Mutating an antibody Fv against YtxJ

The target is the bacillithiol system redox-active protein YtxJ from a Hydrogenedentes bacterium.

Target sequence: MEELTTPEAAEAFLVRHGDAPVLVFKHSTRCPISAAALRRTEAWLAAKGDDAPPAARVNVVECRAVSNYLSERLGVSHASPQAFLCRSGRPFWHASHGAITGEALDGVETRGIPE

Starting Fv, numbered sequentially along each chain: VH: QVQLQQSDAELVKPGASVKISCKASGYTFTDFGIHWAKQKPEQGLEWIGYISPRKGTTKYNEKFKGKATLTADKSSSTAYMQLNSLTSEDSAVYFCKRTAYSHWGQGTTLTVSS VL: DIQMTQSPASLSVSVGETVTITCRASENIKDLLAWYQQKQGKSPQLLVYAADSLADGVPSRFSGSGSGTQYSLKINSLQSEDFGSYYCQHFYKLPETFGGGTRLEIK

The two are predicted to dock like this:
Amino acid sequence: MEELTTPEAAEAFLVRHGDAPVLVFKHSTRCPISAAALRRTEAWLAAKGDDAPPAARVNVVECRAVSNYLSERLGVSHASPQAFLCRSGRPFWHASHGAITGEALDGVETRGIPE
Amino acid sequence: QVQLQQSDAELVKPGASVKISCKASGYTFTDFGIHWAKQKPEQGLEWIGYISPRKGTTKYNEKFKGKATLTADKSSSTAYMQLNSLTSEDSAVYFCKRTAYSHWGQGTTLTVSS
Amino acid sequence: DIQMTQSPASLSVSVGETVTITCRASENIKDLLAWYQQKQGKSPQLLVYAADSLADGVPSRFSGSGSGTQYSLKINSLQSEDFGSYYCQHFYKLPETFGGGTRLEIK
Repeated sequence: MEELTTPEAAEAFLVRHGDAPVLVFKHSTRCPISAAALRRTEAWLAAKGDDAPPAARVNVVECRAVSNYLSERLGVSHASPQAFLCRSGRPFWHASHGAITGEALDGVETRGIPE
Repeated sequence: QVQLQQSDAELVKPGASVKISCKASGYTFTDFGIHWAKQKPEQGLEWIGYISPRKGTTKYNEKFKGKATLTADKSSSTAYMQLNSLTSEDSAVYFCKRTAYSHWGQGTTLTVSS
Repeated sequence: DIQMTQSPASLSVSVGETVTITCRASENIKDLLAWYQQKQGKSPQLLVYAADSLADGVPSRFSGSGSGTQYSLKINSLQSEDFGSYYCQHFYKLPETFGGGTRLEIK
């Protein structure tokens, strides 16, 4: 998981992959809830294997400017832990705390597929 | 609702080929890979292989190389598994599954009978 | 390839008993292991992922544990709906092999 330490790096990551999904994880270091959610997310990425979305992490205490940038840029109020799936620089899914689960990530439906 | 709808049960003769389909709906097909598994009652579940619809890449269990061929059609959101040179050992239920854990097709029963 | 050795192959038990099913991997799989329940004629259903994370909606009488090469699924106070087959699967590298399965039957 790539670490984002500047707003410029976060913006570049959000747009670098076009319409392919990317995952952004806001992590609070030393927080057990955040560590557990990160572990569940990393396990999900590993289980996706070759079709795992590119993923990046922000350590929200150490990199507050990046955390603040993401809240404004994505239009979602801050939480930590917090996870986003984005495409073309826009979130199409987000969750925080205990809602960040393998099933939630497995259950993501995306726009443009009827039925 | 994410769904994987597999083709109907097949009854075929030894030596034939069959193509099992797995039609995906409720999500962007190219965002998730498709795995295939074989199940015989006595032998449990066996992993056959994987296809990435976005990249077109495939990976196979060594046991199934030459037996199975995986393809995907982006325009119809459908993954396919072709099984060649069928024998009675190929009689099983075959499942497709979307990555990572939870979304399985309903299974396709293949019976190879003389 | 990573071999997954699952035991027991079958088990006959009564409602209310506690059951433990094990999977041993031939090499360290870094907790990248899931457990599935399968009812006859149905697709497998996820119970546990990441060795010890319970899937949503799965009763708390199910628990996963283990690390490295040794993993277990425990069912406390077995209920009638728990009879069926159970499989482990690793997600550490390709091929993502399954354990041989455990058939859990009413005594």

All structures and binding effects here are computed rather than measured, so they may be mistaken.

On a quick pass, VH Y50R with VH A100G seems to hurt predicted binding badly. In the parent, the best design so far, VH Tyr50 in CDR-H2 rests against target Asp50. VH Ala100 in CDR-H3 packs on target Ala47 and bonds to Asp106 through its backbone. Arginine could suit the nearby acids, while glycine removes a methyl group and loosens the loop. The pair yields no reliable pose, and their effects cannot be separated.

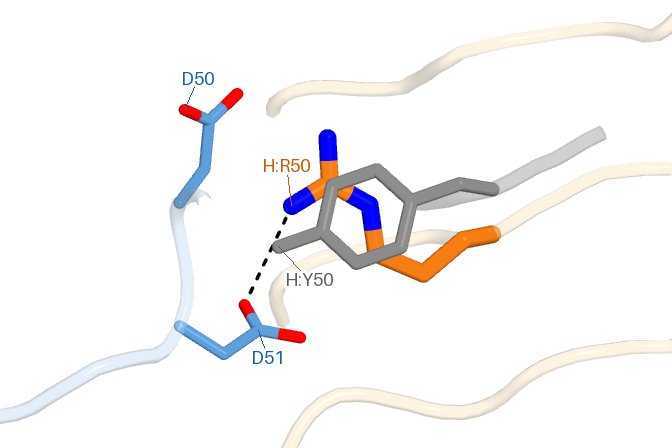
VH Y50R beside target Asp50 and Asp51, with the old side chain gray, the new one orange and target residues blue. These views use one predicted model apiece and draw its polar contacts as dashes; a bond that most other predictions lack is treated as absent in the text.

VH G26S, VH T99I and VL A55P together sharply weaken predicted affinity. VH Gly26 only grazes target Glu109, and VL Ala55 lies against target Glu103. VH Thr99 packs on and hydrogen-bonds to target Lys48 and Asp51. Isoleucine lacks the hydroxyl for this charged spot and proline constrains CDR-L2, but with no dependable complex, either explanation is tentative.

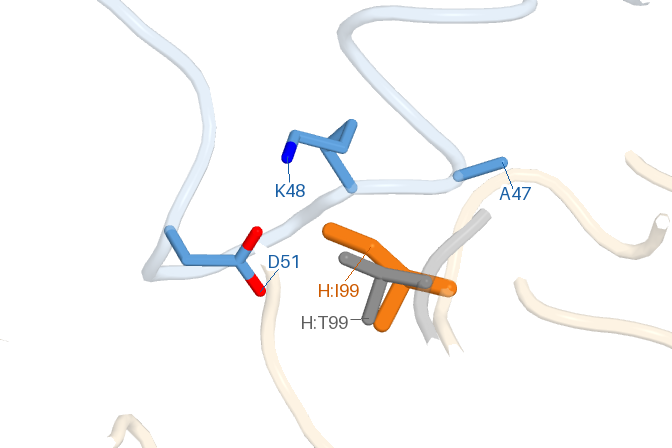
VH T99I laid onto the parent's pose, near target Ala47, Lys48 and Asp51.

For VH R98N with VH T99E, the prediction is a steep decline from the parent. VH Arg98 in CDR-H3 hydrogen-bonds to the backbone of target Asp106. The mutations remove that positive side chain and put an acid near target Asp51, which may repel it. The model cannot place the Fv with confidence.

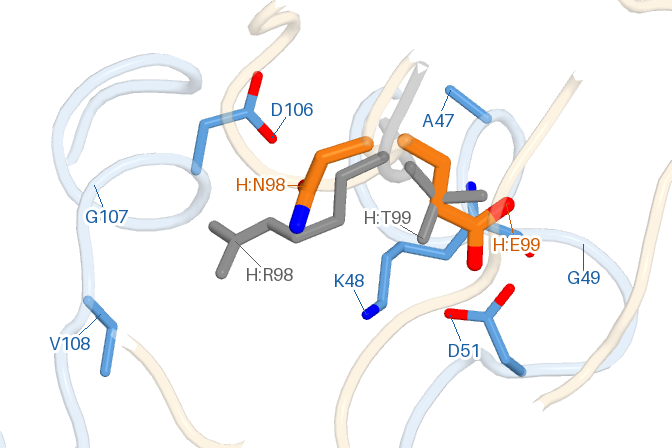
VH R98N and T99E laid onto the parent's pose, near target Lys48, Asp51 and Asp106.

VH R98N alone looks very damaging to predicted binding. This one mutation is enough to leave the pose unresolved. Asparagine is shorter and neutral, so the position probably needs arginine's reach to the target Asp106 backbone, its charge, or both.

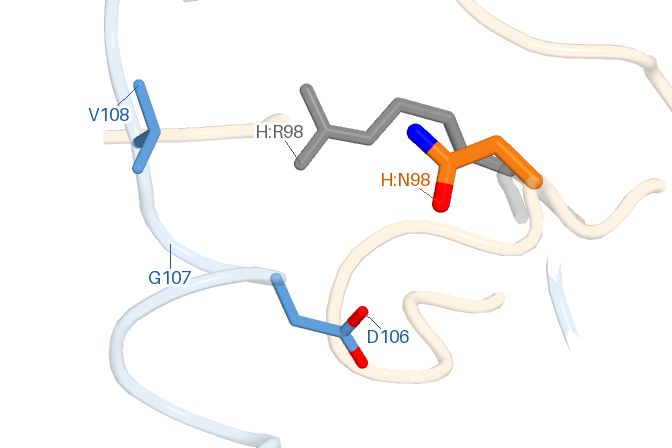
VH R98N laid onto the parent's pose, near target Asp106, Gly107 and Val108.

Combining VH G26L, F32E and R98M greatly lowers expected affinity. Leucine adds bulk near target Glu109, and glutamate replaces the CDR-H1 ring that packs on target Lys48. Methionine keeps much of VH Arg98's length but none of its hydrogen-bond donors. No credible pose emerges, which fits a need for arginine without isolating it.

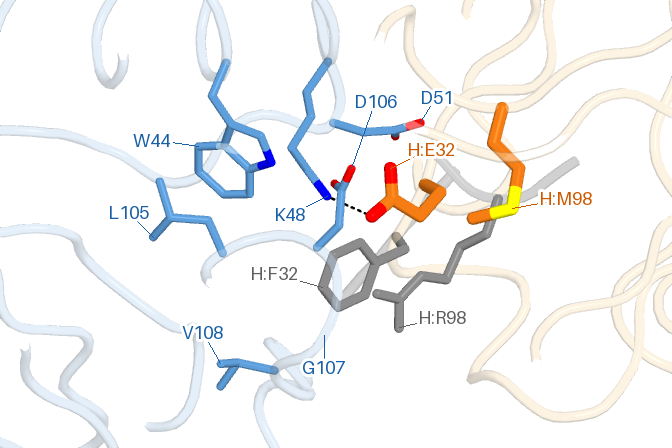
VH F32E and R98M with target Trp44, Lys48, Asp51 and Asp106.

VH S52Y with VH S102R is predicted to fall far below the parent. VH Ser52 has no steady target contact, while VH Ser102 bonds to target Asp106 through both backbone and side chain. Both replacements are much larger and may crowd the interface, though the uncertain pose cannot confirm that.

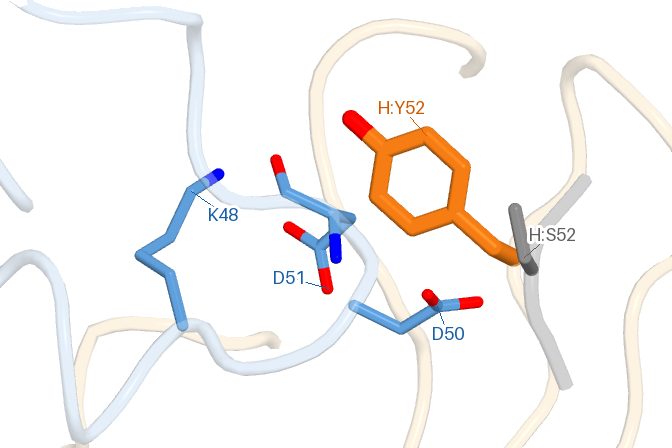
VH S52Y laid onto the parent's pose, near target Lys48, Asp50 and Asp51.

A first look at VH Y101K suggests a large loss of predicted binding. VH Tyr101 in CDR-H3 lies across target Trp44, Ala47 and Asp106, and hydrogen-bonds to the Ala43 backbone. With lysine, no trustworthy pose remains. A flexible, charged chain is probably a poor substitute for a ring on this largely nonpolar helical surface.

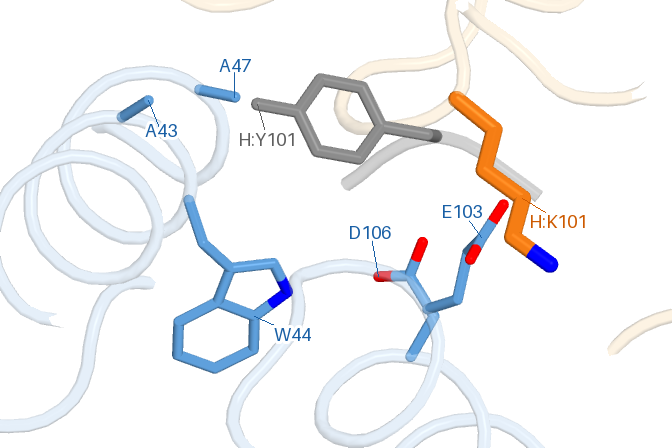
VH Y101K with target Ala43, Trp44, Ala47, Glu103 and Asp106.

VH G33A, VH A100F and VL A55E markedly weaken modelled affinity. VH Gly33 bonds to target Asp51 through its backbone, and VH Ala100 sits close against the target helix, so added bulk may fit at neither. VL Glu55 would also bring like charge toward target Glu103. The complex is too uncertain to tell these possibilities apart.

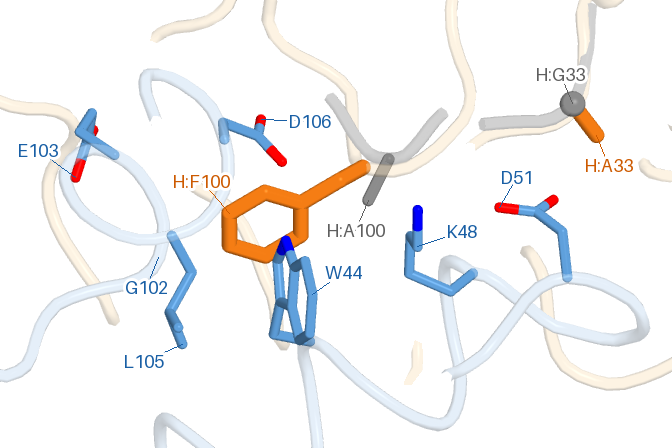
VH A100F and G33A laid onto the parent's pose, near target Trp44, Lys48, Asp51 and Asp106.

The forecast for VH T28Y, VH D31Q and VL F91L is a decline from the parent. VH position 28 trades a hydrogen bond to target Thr110 for packing on Ile113 and Pro114. VH position 31 loses target Pro21 and its salt bridge with Arg87, and instead bonds through its backbone to Lys48. VL Leu91 still touches target Ala47, but VH Thr99 loses its bond to Lys48. The new contacts apparently do not make up for the old.

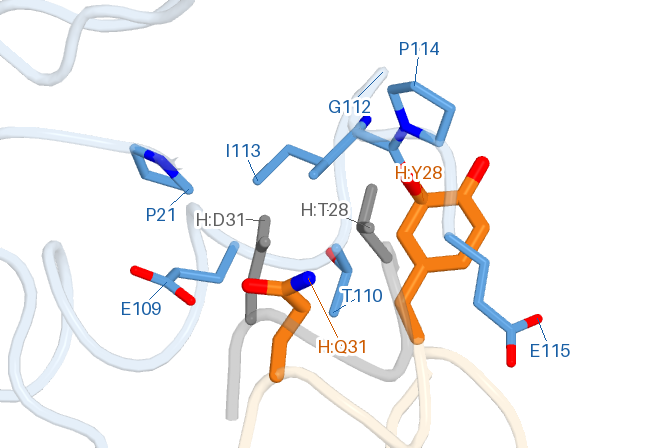
VH T28Y and D31Q with target Pro21, Thr110, Ile113 and Pro114.

VH A100K on its own seems to cost a great deal of predicted binding. The alanine's fit against target Ala47 and backbone bond to Asp106 give way to an undetermined pose. Lysine is probably too large here. Alanine may be about the size that fits, although the glycine and phenylalanine designs carried other mutations.

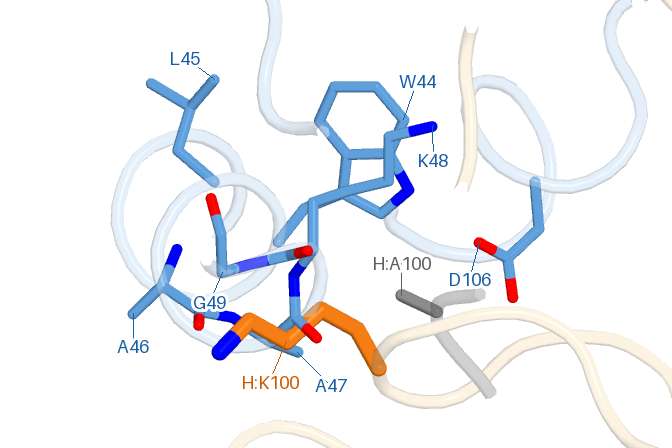
VH A100K laid onto the parent's pose, near target Trp44, Ala47, Lys48 and Asp106.

VH Y50H with VH Y101F improves predicted affinity, and this design becomes the parent. VH His50 swaps packing on target Asp50 for a hydrogen bond to Asp51, which VH Ser52 now also reaches. VH Phe101 gives up the bond to target Ala43 but still covers Trp44 and Ala47, suggesting that the ring matters more than the hydroxyl. VH Ala100 gains contact with target Trp44 and VL Phe91 with Ala43, while VH Thr99 loses both hydrogen bonds. Neither mutation can take sole credit.

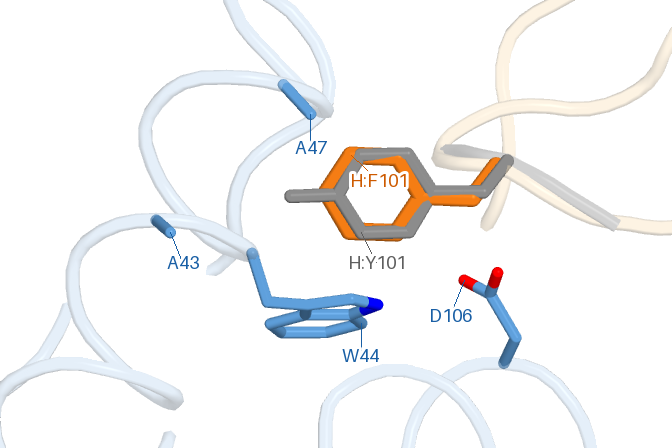
VH Y101F with target Ala43, Trp44, Ala47 and Asp106.

With VH G33P, VH K55N and VL A50K, modelled affinity drops far below the new parent's. Proline has no amide hydrogen, which could cost VH position 33 its backbone bond to target Asp51. Asparagine may not reach the target Asp50 backbone as VH Lys55 does. VL Ala50 bonds through its backbone to target Arg39, where lysine would add like charge. No convincing pose is available to test these ideas.

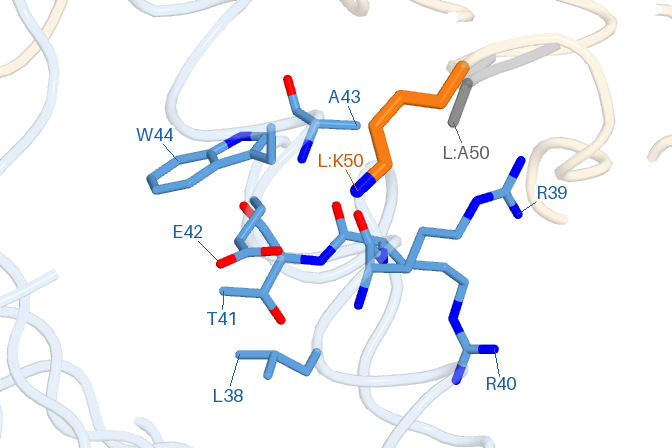
VL A50K laid onto the parent's pose, near target Arg39, Arg40 and Ala43.

At first sight, VH H50Y with VH S102K hurts predicted binding. The restored tyrosine keeps the bond to target Asp51, packs on Asp50 and bonds to the Lys48 backbone. VH Lys102 exchanges a backbone bond to target Asp106 for packing and a salt bridge with Glu103. Both look favorable locally, but VH Asp31 loses target Pro21 and Arg87, and VH Arg54 loses Ala20. Those losses may contribute, though the contacts do not clearly explain the result.

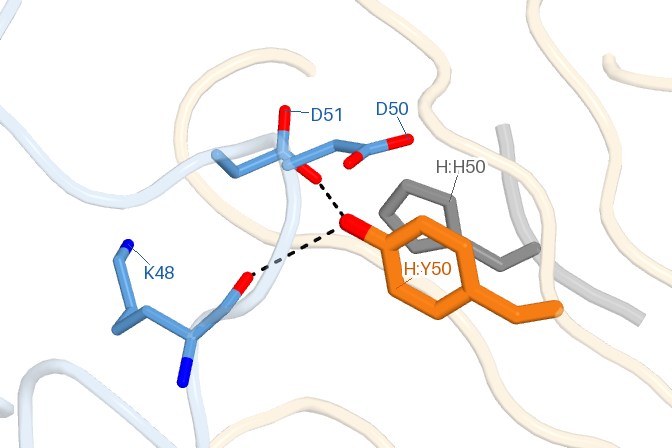
VH H50Y with target Lys48, Asp50 and Asp51.

VH F32M with VH G33S weakens expected affinity. VH Met32 only brushes target Lys48, where the ring used to pack. VH Ser33 adds a side-chain bond to target Asp51, but the pose shifts, VH His50 loses its own bond there, and VH Asp31 leaves Pro21 and Arg87. The extra bond seemingly does not offset the looser fit.

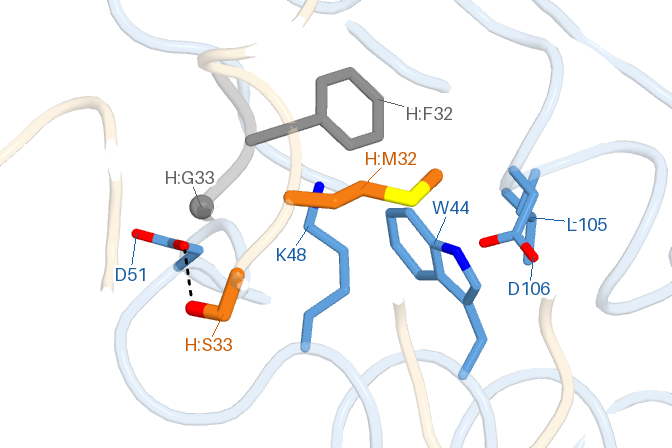
VH F32M and G33S with target Trp44, Lys48, Asp51 and Asp106.

VH H50Y, VH S102K and VL E96W are predicted to improve on the parent, and all three carry forward. VL Glu96 in CDR-L3 scarcely reaches target Ala47, whereas tryptophan packs against it. In a shifted pose, VH Tyr50 and Thr57 hydrogen-bond to target Asp50, and VH Lys102 pairs with Glu103. The same VH mutations fared worse without E96W, so tryptophan makes the difference in this background, probably by covering a nonpolar spot that an acid suits poorly. The contacts with target Ala20, Pro21 and Arg87 are again lost, so they appear dispensable.

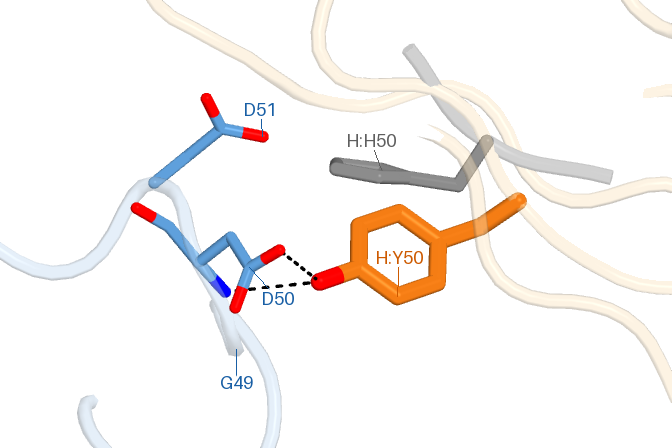
VH H50Y with target Gly49, Asp50 and Asp51.

VH D31N appears to help predicted binding and is kept. This CDR-H1 residue retains its backbone bond to target Lys48, while its side chain moves from the backbone of Arg111 to that of Glu109. VH Arg98 gains a bond to target Thr110. With the Arg87 salt bridge already gone, a neutral amide plausibly suits the neighborhood of Glu109 better, and it can donate a hydrogen bond to a carbonyl.

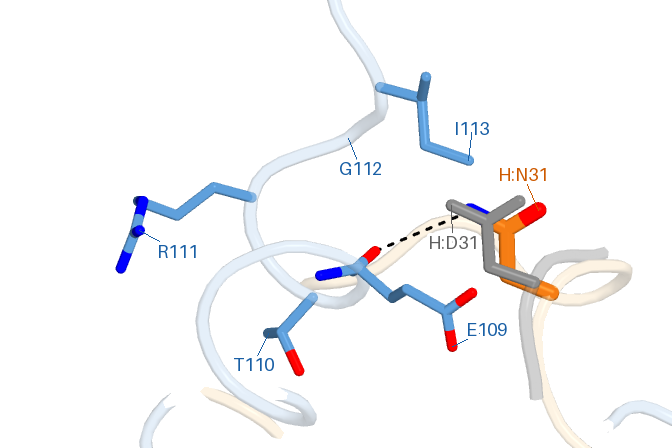
VH D31N with target Glu109, Thr110 and Arg111.

That design is the best overall, with a confidently modelled interface and far better predicted binding than the start. It carries VH D31N, Y101F and S102K and VL E96W, with VH position 50 back at tyrosine.

Final sequence: VH: QVQLQQSDAELVKPGASVKISCKASGYTFTNFGIHWAKQKPEQGLEWIGYISPRKGTTKYNEKFKGKATLTADKSSSTAYMQLNSLTSEDSAVYFCKRTAFKHWGQGTTLTVSS VL: DIQMTQSPASLSVSVGETVTITCRASENIKDLLAWYQQKQGKSPQLLVYAADSLADGVPSRFSGSGSGTQYSLKINSLQSEDFGSYYCQHFYKLPWTFGGGTRLEIK

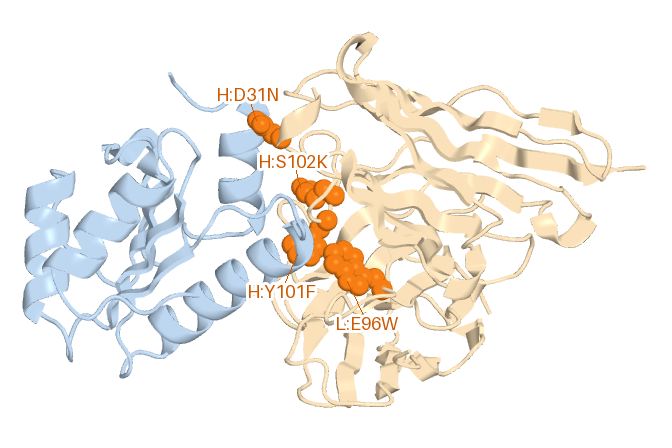
The whole final complex, target pale blue and Fv pale orange, with side chains that differ from the start as orange spheres.

The predictions favor aromatic cover for the target helix at Ala43, Trp44, Ala47 and Lys48, supplied by VH Phe32 and Phe101 and VL Phe91 and Trp96. Target Asp50 and Asp51 take hydrogen-bonding and positive partners from VH Tyr50, Ser52, Lys55, Thr57 and Lys59, plus the Gly33 backbone. Along target Glu103 to Thr110, the models favor arginine at VH 98, a small alanine at VH 100 and, in the final pose, asparagine at VH 31. VH Lys102 pairs with target Glu103, but is favored only alongside VL Trp96. At the edge, VL Tyr49 packs on target Arg40 and VL Asp52 pairs with Arg39.

The clearest things to avoid, by these predictions, are asparagine at VH 98 and lysine at VH 100 or 101. Changes at VH 32, 33 and 99 also fare poorly, though only in combinations, so they are weaker warnings.